Reshaping a nanobody against a Polynucleobacter Rap1a/Tai family immunity protein

The target immunity protein: MKYRLYILASSLYVMATAQAVAQEKIRVPSTQEVISTCKTPSSPESRSFCIGYVTAVYDSYMVSRKPKKVESLICMNQPASTRDEVIADLTKWSDKHPEYAMEPAAGNILRFFSERFPCKKSVKR

The starting nanobody: QVQLVESGGGLVQAGGSLRLSCAASGSTVSNYAMGWYRQAPGKQRELVAAISSSGSIYYADSVKGRFTLSRDNAKNTVYLQMNSLKPEDTAVYYCNVGSNPGYWGQGTQVTVSS

Backbone model:
Amino acid sequence: MKYRLYILASSLYVMATAQAVAQEKIRVPSTQEVISTCKTPSSPESRSFCIGYVTAVYDSYMVSRKPKKVESLICMNQPASTRDEVIADLTKWSDKHPEYAMEPAAGNILRFFSERFPCKKSVKR
Amino acid sequence: QVQLVESGGGLVQAGGSLRLSCAASGSTVSNYAMGWYRQAPGKQRELVAAISSSGSIYYADSVKGRFTLSRDNAKNTVYLQMNSLKPEDTAVYYCNVGSNPGYWGQGTQVTVSS
Repeated sequence: MKYRLYILASSLYVMATAQAVAQEKIRVPSTQEVISTCKTPSSPESRSFCIGYVTAVYDSYMVSRKPKKVESLICMNQPASTRDEVIADLTKWSDKHPEYAMEPAAGNILRFFSERFPCKKSVKR
Repeated sequence: QVQLVESGGGLVQAGGSLRLSCAASGSTVSNYAMGWYRQAPGKQRELVAAISSSGSIYYADSVKGRFTLSRDNAKNTVYLQMNSLKPEDTAVYYCNVGSNPGYWGQGTQVTVSS
């Protein structure tokens, strides 16, 4: 009796876990996919993913410039904006550029940062 | 997950018109950016026109003034009106939704004869 109930419970558990395991493919997220997580105010988890992803892209870019002394296209000397303001600017920028929506998110996040926080050396007056 | 069905392609003489449709299921098309792409034999797939969730529209320079992108939210469908077609417009046309960049529709062939 006890053993039969354990076997049935084990079988139900295995079937439930097998059906619940939907394999997520490893893939590069699109700009729209990342930006949509930035626009979900009722989901703290999605918001945290947005902030984490955007921050990681920026940090990874900046780290990659140091060993080679390659000039950065992003100059964030004294941020006048909060993190939330930058994320809001990113979402507005993305909405103006539907041509970027299906492109990899990391490239367009860096494009946004370079436009929002440009380096002055390229200014011609 | 969004499933996409392209239709409206065909054979047309230069100067003619076609209207492509991209019907979506599984999600509301107006919540996402959507784009029309084309791929001619031996060439890379290129963006032709795109519309944002807010309604901002982009056209490639090669199609500006000839192609018009529109969205019908009631039918969950996006249209590409192609006027003044040229032989250079010959390609397979694909629609794609920004939430699922790895999933393309089947495509629809557009052939413009001279």

The site is largely helical. Binder CDR2 sits against target D95, P98 and E99, CDR1 meets target Q32, and CDR3 reaches target S30. Framework residues Y37 and L47 rest on target M102 and E99, respectively.

All structures and outcomes here are computed, not measured. Numbering runs sequentially along each chain. Each candidate makes one binder swap in the parent sequence, the best design so far.

Problem: What does S99G in CDR3 do to predicted affinity?

Solution: It lowers it. Serine only grazes target S30 and E33, and the glycine candidate cannot be placed reliably, so contacts offer no explanation.

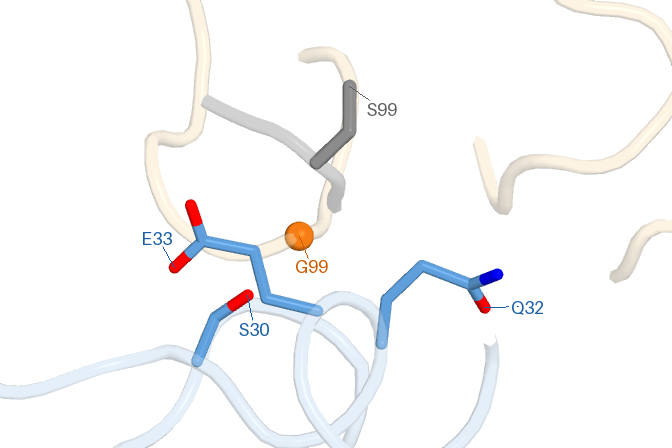
S99G is overlaid on the earlier pose near target S30, Q32 and E33, with the old side chain gray, the new orange and the target blue. The close-ups each come from a single predicted structure, whose polar contacts are dashed; some don't hold up in repeat predictions, and the text doesn't count them.

Problem: Would S54G in CDR2 tighten or loosen the modelled grip?

Solution: Tighten it. Serine brushes target D95, whereas glycine hydrogen-bonds to it through the backbone, and binder S52 adds a bond to D95. Glycine may let the loop settle closer. The swap is kept.

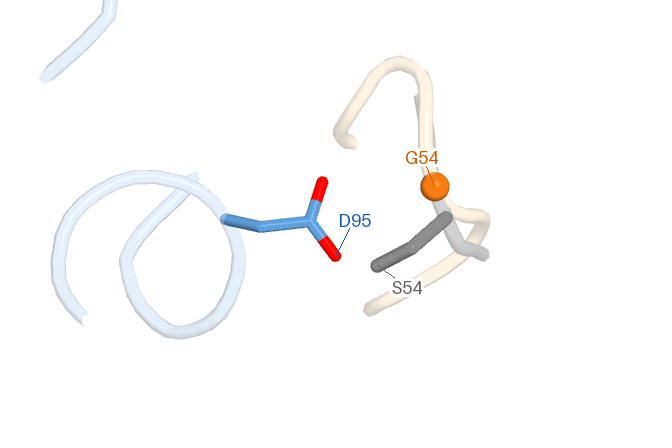
S54G is shown with target D95.

Problem: After A33V in CDR1, does predicted binding go down?

Solution: No, it goes up, and the swap is kept. Alanine scarcely reaches the target, while valine's branched hydrocarbon meets target P98 and A101, plausibly filling a gap. Binder Y32, N96 and N100 gain contacts as S56, G98 and P101 lose some.

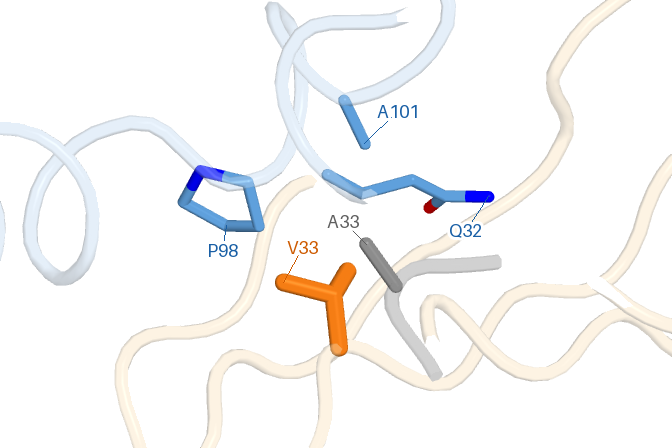
A33V is shown with target Q32, P98 and A101.

Problem: What does G102T in CDR3 do to computed affinity?

Solution: It raises it. Glycine skims target E33. Threonine, bringing a hydroxyl, hydrogen-bonds to target Q32 and E33, rests against E33 and also bonds to it through the backbone. This apparently outweighs bonds lost by binder N96 and N100. The swap joins the parent sequence.

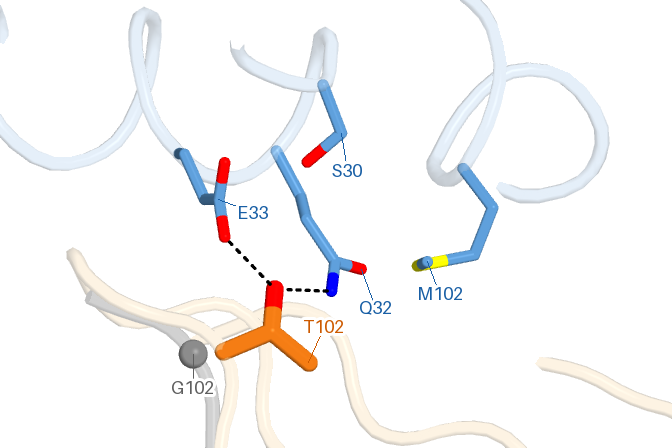
G102T is shown with target S30, Q32, E33 and M102.

Problem: Would S56T in CDR2 tighten or loosen the predicted grip?

Solution: Neither, likely. A hydrogen bond to the backbone of target D95 gives way to packing against target K96 and P98, seemingly an even trade. Serine stays.

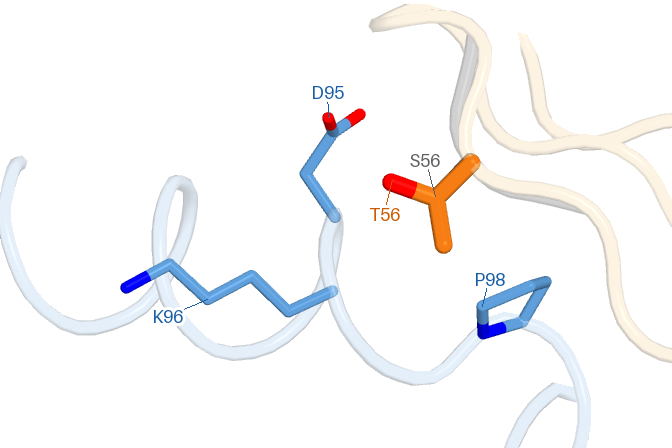
S56T is shown with target D95, K96 and P98.

Problem: With S99G in the current parent sequence, does modelled binding fall?

Solution: Yes, it falls. Both residues touch the target only lightly. Binder N100 loses packing with target T37, and binder T102 with target E33, despite gains elsewhere. Serine may help shape the loop.

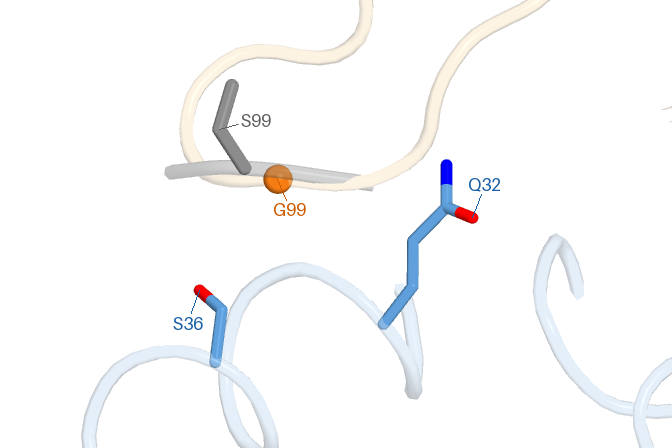
S99G is shown with target Q32 and S36.

Problem: What does V29I in CDR1 do to expected affinity?

Solution: Nothing meaningful. Neither side chain makes lasting contact with the target, so the extra carbon probably has nothing to engage. Valine stays.

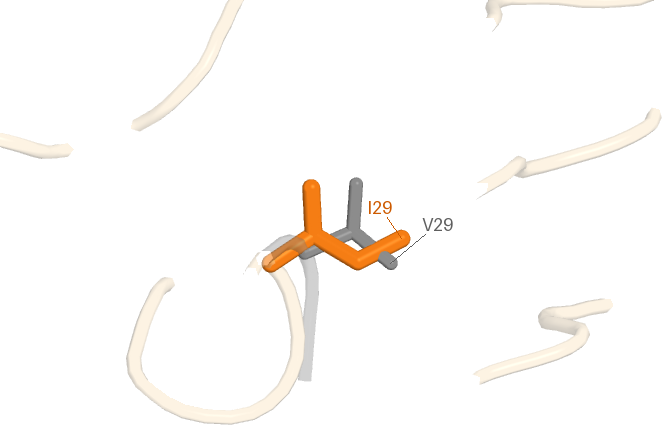
V29I is shown with no target residue close enough to draw.

Problem: Would N31D in CDR1 tighten or loosen the computed grip?

Solution: Probably neither. Aspartate could pair with positively charged target K39, but like asparagine it hardly reaches it. The swap is not kept.

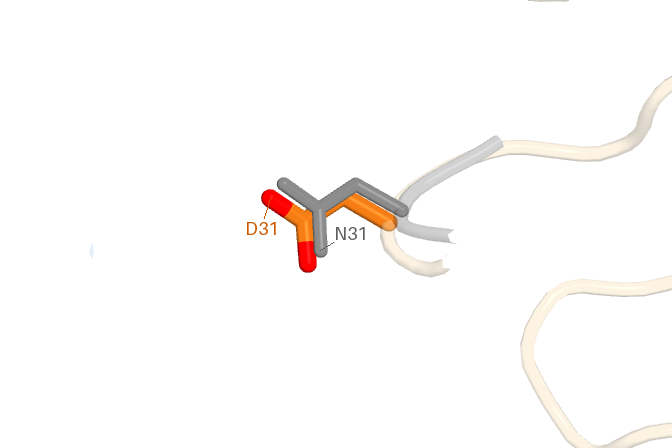
N31D is shown with no target residue in drawing range.

Problem: After S53R in CDR2, does predicted binding drop?

Solution: Yes, it drops. Serine hydrogen-bonds to target K39 and D95. Arginine lies against D95, forms a salt bridge with it and bonds to the backbone of target T91, but gives up K39. A short hydroxyl seems better suited to this oppositely charged pair.

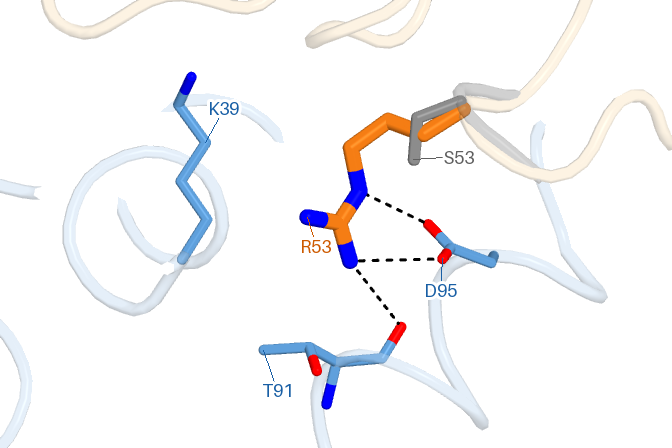
S53R is shown with target K39, T91 and D95, the old binder overlaid on the new pose.

Problem: What does N96L in CDR3 do to modelled affinity?

Solution: It lowers it. Asparagine brushes target Q32 and M102, leucine only M102. Binder W104 loses its packing with that methionine, although binder N100 gains a hydrogen bond. A compact amide may fit better here.

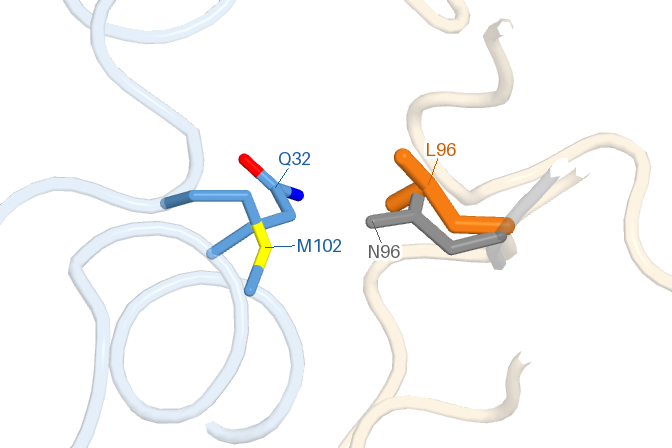
N96L is shown with target Q32 and M102.

Problem: Would P101W in CDR3 tighten or loosen the predicted grip?

Solution: Loosen it greatly. Proline grazes target R27 and E33, while tryptophan lies against target R27, V28 and M102. Despite further gains, binder Y32 loses target S36, and binder N100 loses target E33 and T37. Proline's rigidity may keep the loop aligned.

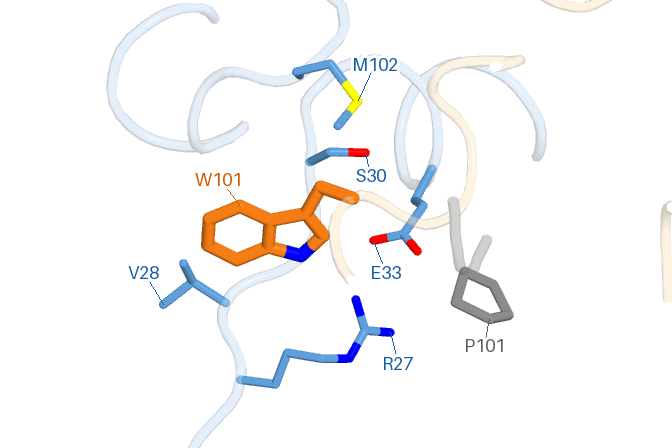
P101W is shown with target R27, V28, S30, E33 and M102, the old binder overlaid on the new pose.

Problem: After T102D in CDR3, does computed binding go down?

Solution: Yes, sharply. The hydrogen bonds to target Q32 and E33 vanish, leaving aspartate against target M102, and binder Y32, Y37 and N100 lose packing. A carboxylate cannot donate hydrogen bonds as the hydroxyl does, and target E33 probably repels it.

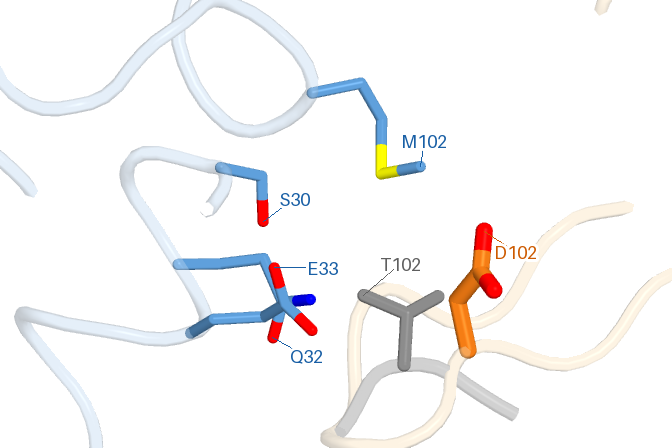
T102D is shown with target S30, Q32, E33 and M102.

Problem: What does P101Y do to predicted affinity?

Solution: It lowers it. Tyrosine, like proline, only skims target R27 and E33. Contacts shift elsewhere, and binder N100 again loses target E33 and T37, consistent with proline shaping CDR3.

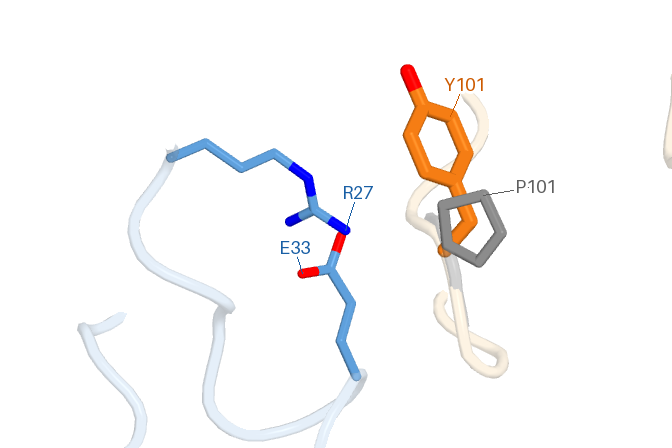
P101Y is shown with target R27 and E33.

Problem: Would G54Y in CDR2 tighten or loosen the modelled grip?

Solution: Loosen it. Glycine by now only brushes target D95. Tyrosine presses against that residue, but binder S56 loses its bond to the D95 backbone, suggesting that bulk disturbs this turn.

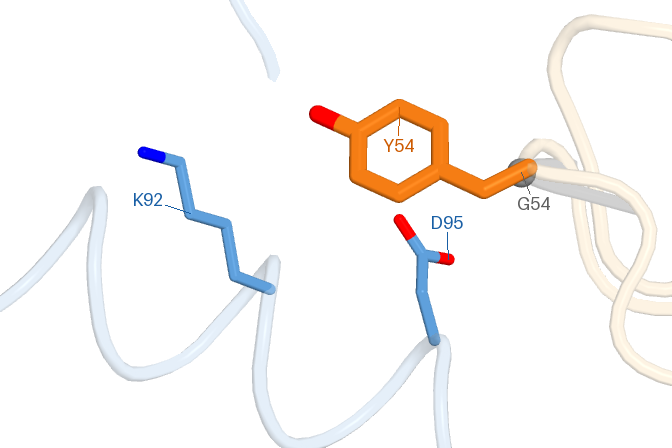
G54Y is shown with target K92 and D95.

Problem: After N96H in CDR3, does expected binding fall?

Solution: Yes, steeply. Histidine turns a light touch on target M102 into packing, but binder T102 loses its hydrogen bond to target Q32. Like leucine, the ring may crowd its neighbours.

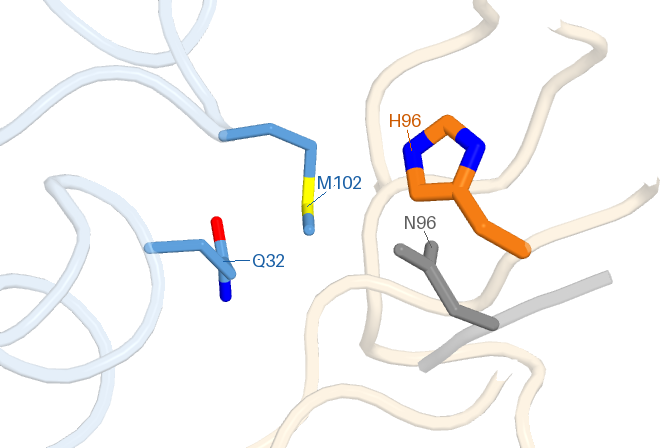
N96H is shown with target Q32 and M102.

Problem: What does G98L in CDR3 do to computed affinity?

Solution: It lowers it greatly. Glycine grazes target Q32, E33 and S36. Leucine presses on target Q32, A101 and M102, but binder Y32 and N100 lose packing, and binder S56 trades a hydrogen bond for packing. The side chain may wedge the surfaces apart.

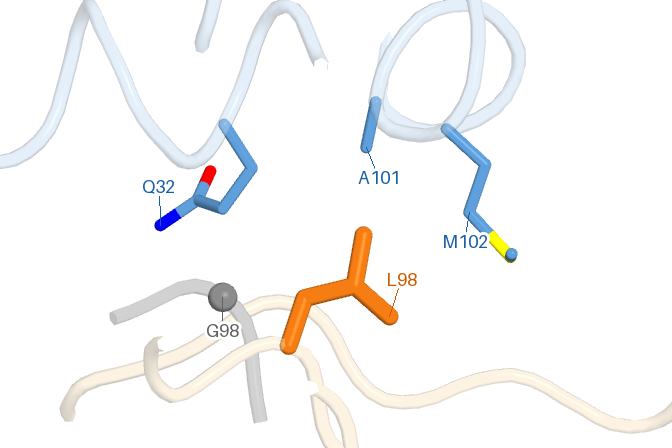
G98L is shown with target Q32, A101 and M102.

Problem: Would G98N tighten or loosen the predicted grip?

Solution: Loosen it. Asparagine adds packing against target Q32 and A101, but binder Y32 loses target S36, and binder S53 and S56 lose hydrogen bonds. Polar and nonpolar replacements both fare worse, pointing to glycine's size or flexibility.

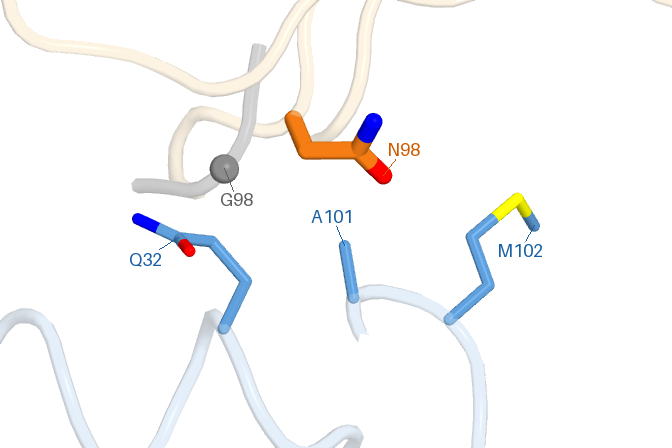
G98N is shown with target Q32, A101 and M102.

Problem: After S99Y in CDR3, does modelled binding go down?

Solution: Yes, it does. Tyrosine, like serine, hardly meets target E33 and S36. Binder N100 gains a bond to target R27, while binder S56 exchanges its bond to target D95 for packing. These shifts do not clearly explain the decline.

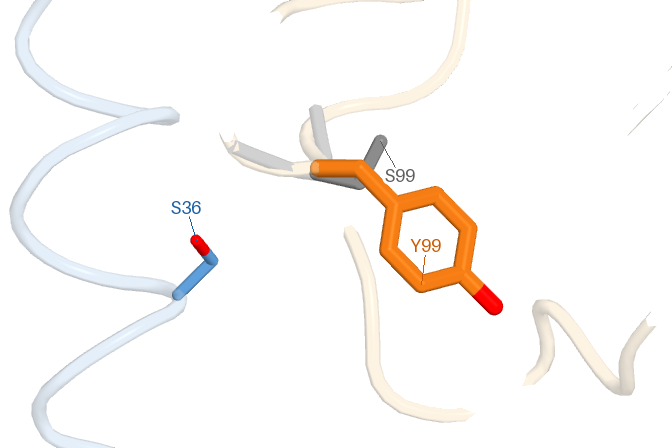
S99Y is shown with target S36.

The best design is A33V+S54G+G102T. It is predicted to bind far better than the start, with moderate confidence in its interface.

Its sequence: QVQLVESGGGLVQAGGSLRLSCAASGSTVSNYVMGWYRQAPGKQRELVAAISSGGSIYYADSVKGRFTLSRDNAKNTVYLQMNSLKPEDTAVYYCNVGSNPTYWGQGTQVTVSS

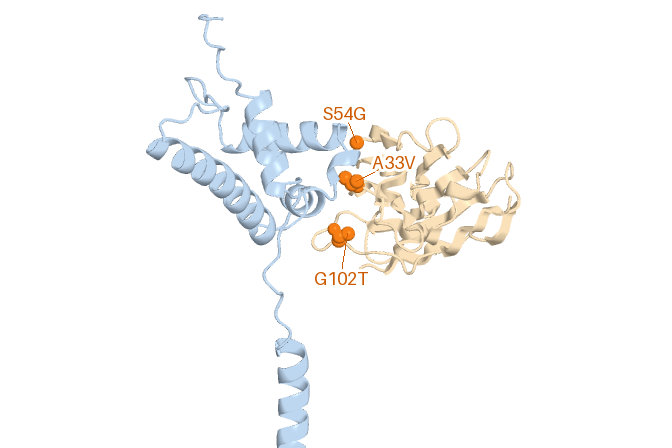
The final complex shows the target in pale blue and the binder in pale orange, with A33V+S54G+G102T as orange spheres.

Against this target, the predictions favor short polar side chains at the charged patches: binder T102 at target Q32 and E33, and binder S52, S53 and S56 around target D95, with S53 also reaching target K39. Threonine serves about equally at binder position 56, and binder N100 rests against target E33 and T37.

They also favor small nonpolar residues, binder V33 and A50, near target P98. Larger ones supply the surrounding packing: binder L47 and Y58 on target E99, binder Y37 and W104 on target M102, and binder Y32 on target S36.

Finally, they favor keeping binder G54, N96, G98, S99 and P101, which touch lightly but may position their neighbours. They disfavor added bulk at those positions, glycine at 99, arginine at 53 and aspartate at 102. A larger side chain here often gains a contact of its own while costing others across the interface.